Q: The target is UmuC, a subunit of DNA polymerase V from Pseudomonadota: MLALADVNSFYTSCEKVFRPDLRNKPVVVLSNNDGCVIARSPEAKRLGIKMGVPWFQLKSVKFPEPVIAFSSNYALYASMSNRVMVHLEALAPHVEQYSIDEMFLDVRGIDNCIDFEDFGRQLREHVRSGTGLTIGVGMGPTKTLAKSAQWPPKCGHNLAAYWR

The starting binder is an antibody Fv, numbered sequentially along each chain: VH: QVQLQQSGAELMKPGASVKISCKSTGYRFTKFSQEWIKQRPGHGLEWIGEINLYLDKINYNEKFKGKATFTADTSSNTAYMQLSSLTFEDSAVYYCARGGGPDFGGALDYWGQGTSVTVSS VL: DIVMTQSPSSLSASLGGRVTITCKASQDIKKNIGWYQHRPGKGPRLLIHYGSMLQPGIPSRFSGGGSGRDYSFNISNLEPEDIATYYCLQSFKLRTFGGGTKLEIK

In silico complex, binder last:
């Protein structure tokens, strides 16, 4: 049994984690290279902001509320990714990083005594309490099924689960 | 284990085209940029350009516009660089590398082994 | 285009010694610089990213620093395996390598 943990809206969540004034605000993260949108918070997505759009074009648009932009801070994102890794490693015997915000967990050594749905909730809460970030968890017998898992899980028939 | 595996050496004639492949394993292919670097004998490293599948964008070094063309196949996690209208100046070792995520600005943390292209008549 | 001026183009140093390599950018690159080692017969290897951040598995005798336009890279306690050519790479706007520094151990 494998799990895939992915951090929800990773870059923008990292920028918000120490900014309670930005909770529920539309936030974007911009490329250092050309100032294009490389990440959008859910609020920014709902405003119709597209990936890859240059920030200077968005500054002239009248939105229902101000959109807050951050330049990409790779040092912060790498640090937060490592902290997520540490917290996942506390609960699973083997964790493999797949991208900056995606990690595979090998849970075969603990699958005899735990409900996988409850384990997914435990992973989410442990990461949230330790980092302030929220993860989705997908589970399945293969990496492909774990990647494609949808939450809530269909218990008893399919071991794939994804959870926000 | 992140790995970038390049296609083998090429011996080409002037005026021909060549296509070099770079197969990636061990990471989410579409969340990183795929970068291409040239090194001529006795010269330093020279950045050719990058393809970013997350943003659906390609950037070329101006020097290589019209010379290099980038494509990628997400079903096989393989990036390609085609070099056209080959001249003796195109004789070099060509590297692929993984760039740091969707912002184009990250470091080149994993490199392929290099592909030697020799252009001779 | 951002020009990276790397100095020196070559240097020679003793085992156990310390060397410094510099790169000057034609404009502020906001620490978007990496340092690479290219040993003979091997592919390039990333040592330092974002100005001063050491890659996992790289010995702490490698270090980087600087800001704005002016960046430095240091190797302390030189070892025979450090014989290589070293490059800086800016990644603030597109990418530009420095000219390289060939290091020899005497």
């Amino acid at each position: 049994m494998l799990a895939l943990a992915d951090v929800n809206s990773f870059y923008t969540s990292c920028e918000k984690v120490f900014r309670p004034d930005l909770r529920n605000k539309p936030v974007v993260v911009l490329s250092n290279n050309d100032g294009c949108v490389i990440a959008r918070s859910p609020e920014a997505k709902r405003l119709g902001i597209k990936m890859g759009v240059p920030w200077f074009q968005l500054k002239s648009v009248k939105f229902p509320e101000p959109v807050i932009a951050f330049s990409s801070n790779y040092a912060l994102y790498a640090s937060m990714s490592n902290r997520v890794m540490v917290h996942l490693e506390a609960l699973a015997p083997h964790v493999e990083q797949y991208s900056i915000d995606e990690m595979f967990l090998d849970v075969r050594g603990i699958d005899n005594c735990i409900d996988f749905e409850d384990f997914g909730r435990q992973l989410r809460e442990h990461v949230r309490s330790g980092t302030g970030l929220t993860i989705g968890v997908g589970m399945g017998p293969t990496k492909t099924l774990a990647k494609s898992a949808q939450w809530p899980p269909k218990c008893g028939h399919n071991l794939a689960a994804y959870w926000r | 284990q992140v790995q970038l595996q390049q296609s083998g050496a090429e011996l080409m004639k002037p005026g021909a085209s060549v296509k070099i492949s770079c197969k990636s394993t061990g990471y989410r292919f579409t969340k990183f940029s795929q970068e291409w670097i040239k090194q001529r004998p006795g010269h330093g490293l020279e950045w050719i350009g990058e393809i970013n599948l997350y943003l659906d964008k390609i950037n070329y070094n101006e020097k290589f516009k019209g010379k290099a063309t980038f494509t990628a196949d997400t079903s096989s996690n393989t990036a390609y660089m085609q070099l056209s209208s080959l001249t003796f100046e195109d004789s070099a070792v060509y590297y692929c590398a993984r760039g740091g995520g969707p912002d184009f600005g990250g470091a080149l943390d994993y490199w392929g082994q290099g592909t030697s292209v020799t252009v001779s008549s | 285009d951002i020009v990276m001026t790397q100095s020196p183009s070559s240097l020679s140093a003793s085992l156990g010694g310390r060397v410094t390599i510099t790169c000057k950018a034609s404009q502020d690159i906001k620490k978007n610089i990496g340092w690479y080692q290219h040993r003979p017969g091997k592919g390039p290897r990333l040592l330092i990213h974002y100005g001063s951040m050491l890659q996992p598995g790289i010995p702490s005798r490698f270090s980087g620093g600087g800001s704005g336009r002016d960046y430095s890279f240091n190797i302390s306690n030189l070892e025979p395996e450090d014989i290589a050519t070293y490059y800086c790479l800016q990644s603030f706007k597109l990418r530009t390598f420095g000219g390289g520094t060939k290091l020899e151990i005497k």

Where do they meet?

A: Every structure and outcome here is computed, and none is measured. The heavy chain reaches the target's acidic D34, D101 and E102, along with hydrophobic surfaces on Y11, I38, M51 and Y98. The light chain meets target loop residues N32 and N33 and helix residues Y74 and A75.

Q: The first mutant is heavy Y27P/L55M with light Y50Q. The old residues graze target Y98, rest on I38 and rest on A75, respectively. Does it bind less or more avidly than the parent, the best design so far?

A: Far less avidly, by prediction. No reliable pose emerges, and none of the three changes can be singled out.

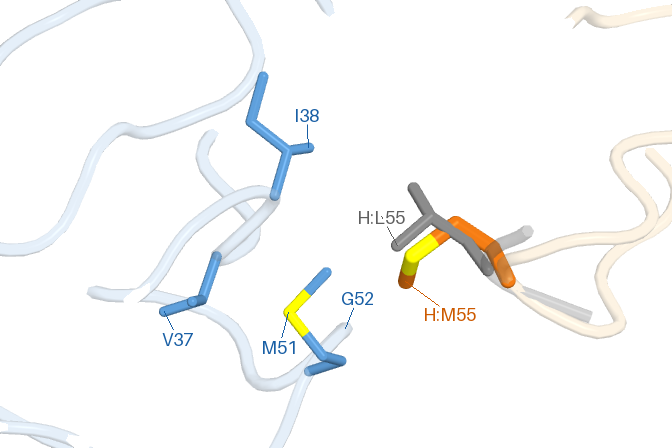
Heavy L55M is laid onto the parent's pose near target I38 and M51, with the old side chain gray, the new one orange and target residues blue. Dashes in these pictures mark polar contacts in a single prediction; the text counts only contacts that most of the models share.

Q: Heavy P102, in CDR-H3, lies against target Y11. How does P102R alter binding?

A: It sharply erodes predicted binding, leaving no trustworthy pose. A positive charge may be poorly suited to this largely hydrophobic patch.

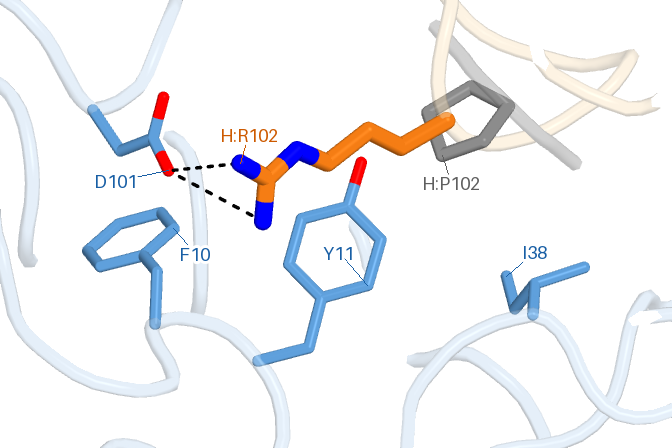
Heavy P102R is shown with target F10, Y11, I38 and D101.

Q: Heavy K31, in CDR-H1, forms salt bridges with target D101 and E102, while light Y50 touches target A75. Does heavy K31H with light Y50V compromise recognition?

A: Yes, predicted recognition suffers badly, and the complex cannot be placed with confidence. Histidine is shorter than lysine and mostly uncharged, so it probably gives up those bridges, though the valine may contribute too.

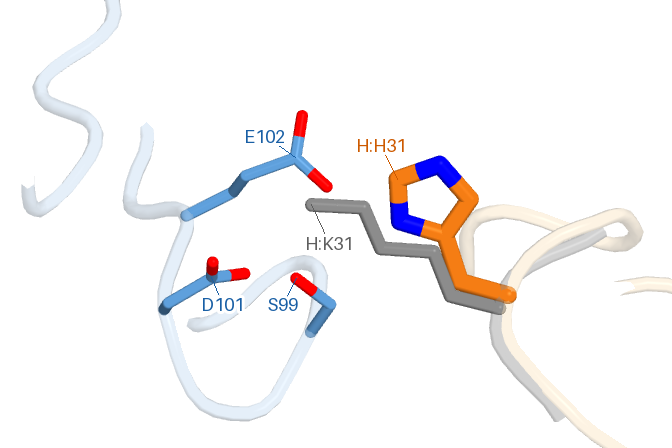
Heavy K31H is overlaid on the parent's pose beside target S99, D101 and E102.

Q: Heavy R28 pairs with target E102 and holds Y98 through packing and a backbone hydrogen bond. Light H49, in the framework, touches target Y74. Does heavy R28W with light H49D give better affinity than the parent?

A: No, poorer predicted affinity. Heavy W28 leans on target K147 instead, and light D49 has no lasting contact. New packing on target N33, C36 and Y74 apparently cannot repay the losses, which involve both changes.

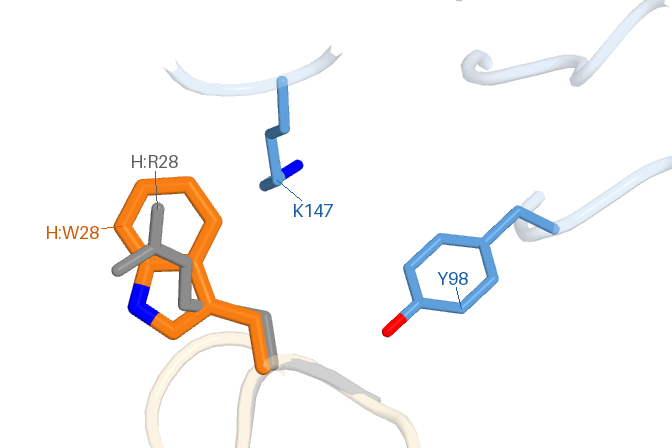
Heavy R28W appears with target Y98 and K147, the parent laid onto the new pose.

Q: Heavy G26 skims target E96 and Y98, heavy P102 meets target Y11, and light L94 makes a backbone hydrogen bond to target N33. Does heavy G26R/P102F with light L94F bind less or more avidly?

A: About equally avidly in the prediction, so the parent stays. Heavy F102 reaches target Y11, I38 and I100, and light F94 keeps the bond while adding packing on N33. Heavy R26, however, sits near target K143, and that repulsion may cancel the gains.

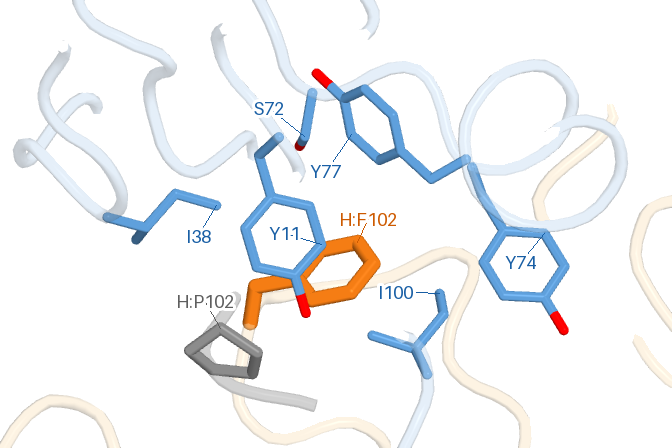
Heavy P102F is shown among target residues including Y11, I38 and I100.

Q: Heavy F104, in CDR-H3, only brushes target N33. What does F104V do to binding?

A: It is predicted to erode binding severely, with no dependable pose. So faint a contact does not explain this; perhaps the ring supports the loop's shape in a way valine cannot.

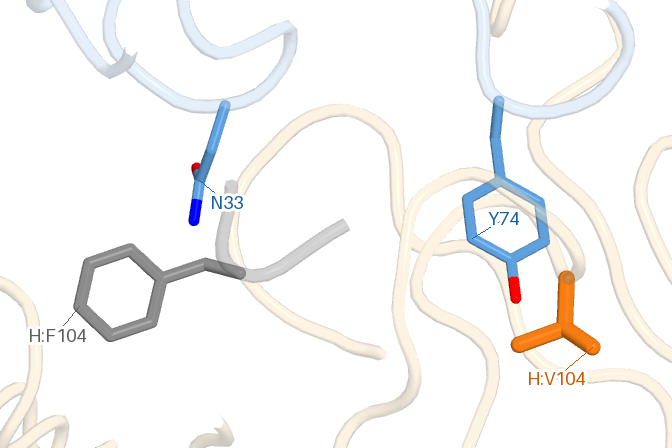
Heavy F104V is placed on the parent's pose near target N33 and Y74.

Q: Heavy Y27 grazes target Y98, and light F92, in CDR-L3, rests on target N32. Does heavy Y27F with light F92Q compromise recognition?

A: No, predicted recognition is about the same, and the parent is kept. Heavy F27 still grazes Y98, and light Q92 lightly touches target N32 and N33. Neither the lost hydroxyl nor the lost ring seems essential.

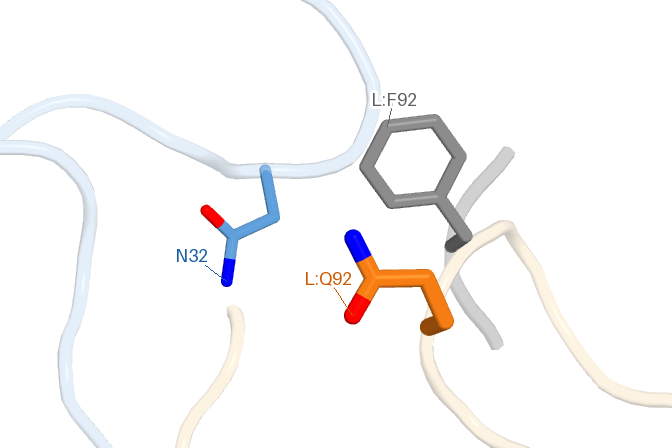
Light F92Q is shown beside target N32.

Q: Light Y50, in CDR-L2, sits against target A75. Does Y50Q alone give better affinity than the parent?

A: Yes, better predicted affinity, and this mutant becomes the parent. Glutamine still meets A75, so the contacts leave the gain unexplained, though a slimmer, flexible side chain may fit the helix more easily. The first mutant's loss now seems to involve its heavy changes.

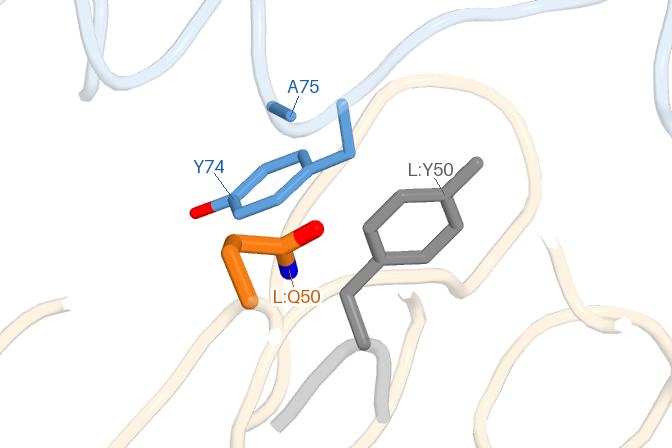
Light Y50Q is shown with target Y74 and A75.

Q: Heavy G101, in CDR-H3, makes glancing contact with target Y11 and Y74. Does G101H bind less or more avidly than the new parent?

A: Less avidly, as modelled. The histidine settles on Y74, but heavy D103 loses its packing on target S72, and light Q50 loses target A75. In the loop as it stands, the added bulk may displace its neighbours.

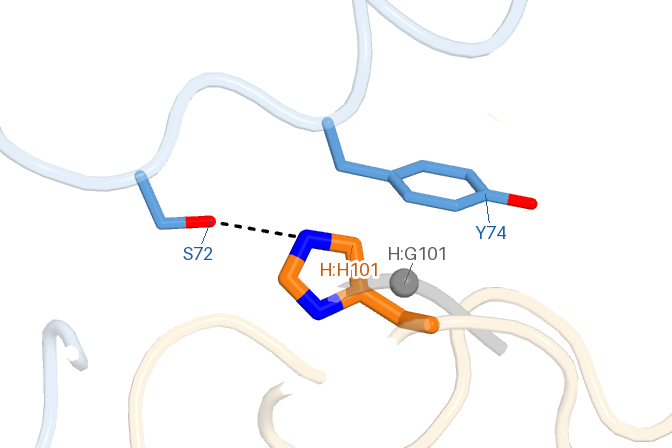
Heavy G101H is shown with target S72 and Y74.

Q: Heavy L55 touches target I38, and light F92 touches target N32. Heavy D103 lies against target S31, I38 and S72, with hydrogen bonds to S72 and N33. How does heavy L55K/D103L with light F92T affect binding?

A: It greatly erodes computed binding, and no convincing pose remains. Leucine cannot make aspartate's side-chain hydrogen bonds, and lysine brings charge to hydrophobic I38. Both are plausible causes, but neither is isolated.

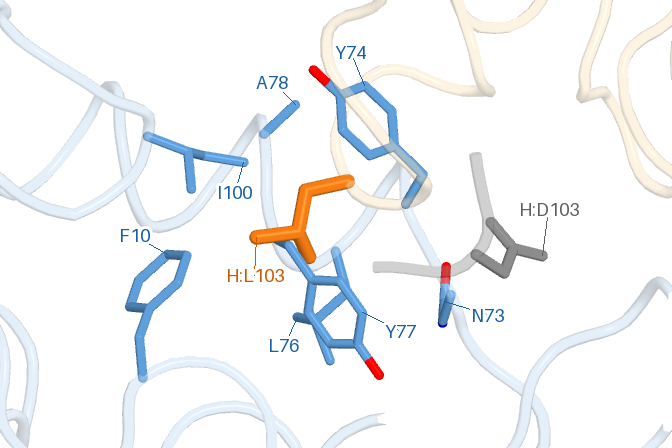
Heavy D103L is laid onto the parent's pose among target residues including F10, Y74, Y77 and I100.

Q: Heavy R28 and K57 form salt bridges with target E102 and D34, respectively, and heavy F32 rests on target S99. Does heavy R28E/F32Y/K57F compromise recognition?

A: Yes, severely in the prediction, which offers no reliable pose. Reversing one positive charge and removing another probably breaks both bridges, although each change's share is unknown.

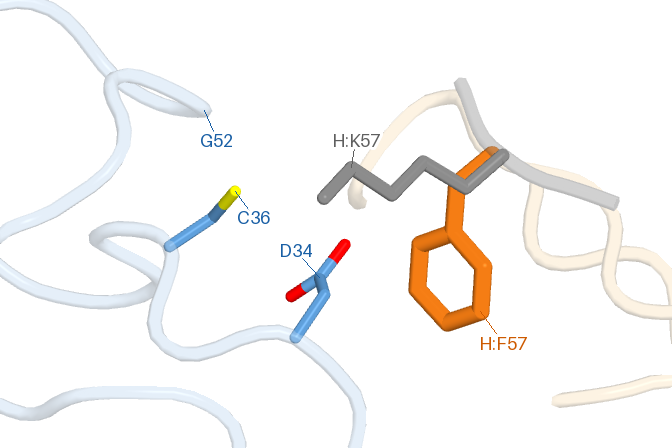
Heavy K57F is overlaid on the parent's pose near target D34, C36 and G52.

Q: Heavy Y27 brushes target Y98, heavy G101 skims target Y11 and Y74, and heavy P102 rests on Y11. Does heavy Y27P/G101H/P102G give better affinity than the parent?

A: Yes, better predicted affinity, and all three changes carry forward. The pose shifts. Heavy P27 lies against target Y98 and F104, with a backbone hydrogen bond to Y98. Heavy V2, F32 and R98 also engage that tyrosine, while heavy R28 lets go of it. Heavy H101 takes up target Y11 through packing and a backbone hydrogen bond, and heavy G102 only grazes Y11 and I38.

Since G101H alone is unfavorable, context matters. Replacing the rigid proline next to it with glycine may let the histidine settle differently, but Y27P could also drive the gain.

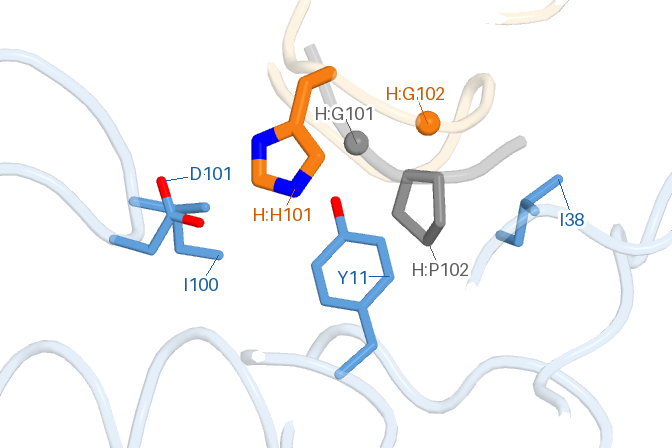
Heavy G101H/P102G appears with target Y11, I38, I100 and D101, the previous parent laid onto the new pose.

Q: Heavy F32 now touches target Y98 and S99, and heavy Y54, in CDR-H2, rests on target M51. Does heavy F32Y/Y54R bind less or more avidly?

A: Less avidly, by prediction. Heavy Y32 keeps its packing and adds hydrogen bonds to target S99 and E102, while heavy R54 scarcely reaches M51. The new bonds may not repay the cost of burying a hydroxyl, or of leaving the arginine without a partner here.

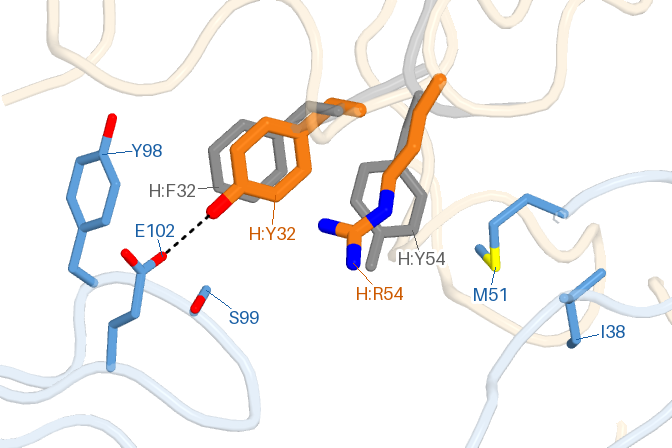
Heavy F32Y/Y54R is shown with target I38, M51, Y98, S99 and E102.

Q: Heavy Q34, in CDR-H1, has no stable contact with the target, and heavy Y54 still rests on target M51. How does heavy Q34Y/Y54R alter binding?

A: It boosts predicted binding, and both changes are kept. Heavy R54 now hydrogen-bonds to the backbone of target I38, and heavy G102 gains a backbone hydrogen bond to target Y11. Heavy Y34 makes no steady contact, so it may act by positioning the loops. Y54R appears in both a loss and a gain, so it cannot take the credit alone.

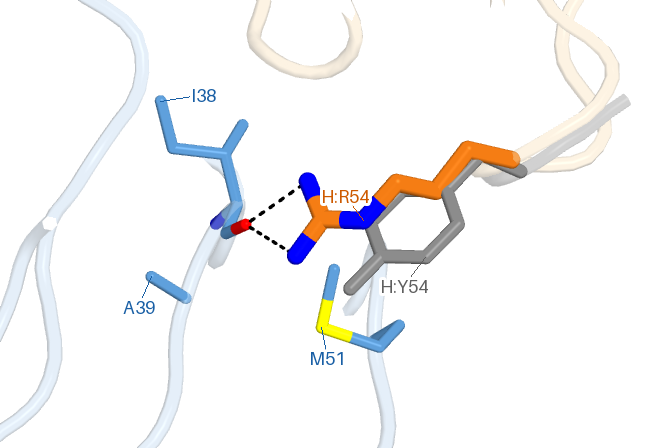
Heavy Y54R is shown with target I38, A39 and M51.

Q: Which design is best overall?

A: The one with heavy Y27P/Q34Y/Y54R/G101H/P102G and light Y50Q, which has a confidently modelled interface and is predicted to bind far better than the start: VH: QVQLQQSGAELMKPGASVKISCKSTGPRFTKFSYEWIKQRPGHGLEWIGEINLRLDKINYNEKFKGKATFTADTSSNTAYMQLSSLTFEDSAVYYCARGGHGDFGGALDYWGQGTSVTVSS VL: DIVMTQSPSSLSASLGGRVTITCKASQDIKKNIGWYQHRPGKGPRLLIHQGSMLQPGIPSRFSGGGSGRDYSFNISNLEPEDIATYYCLQSFKLRTFGGGTKLEIK

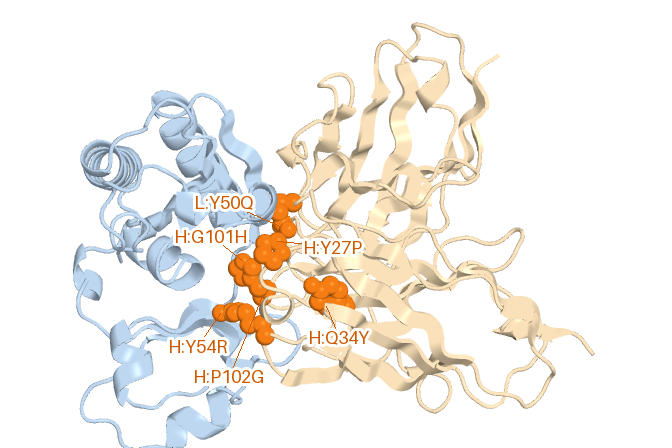
The final complex shows the target in pale blue and the binder in pale orange, with side chains that differ from the start as orange spheres.

Q: What does this target want from a binder?

A: The predictions favor positive side chains at heavy 28, 31 and 57, facing target E102, D101 and D34. They favor nonpolar packing by heavy P27 and F32 on target Y98 and by heavy L55 on target I38. In CDR-H3, they favor heavy H101 with a flexible G102 against target Y11, a hydrogen-bonding D103 near target S31 and Y74, and an aromatic ring at heavy 104. Glutamine at light 50 suits the target helix around A75, and heavy R54 accompanied by Y34 reaches the target's backbone.

They disfavor arginine at heavy 102, valine at heavy 104 and histidine introduced alone at heavy 101. Mutants that remove the salt-bridging residues or replace heavy L55, D103 or F32 also fare poorly, though that evidence comes only from combined changes.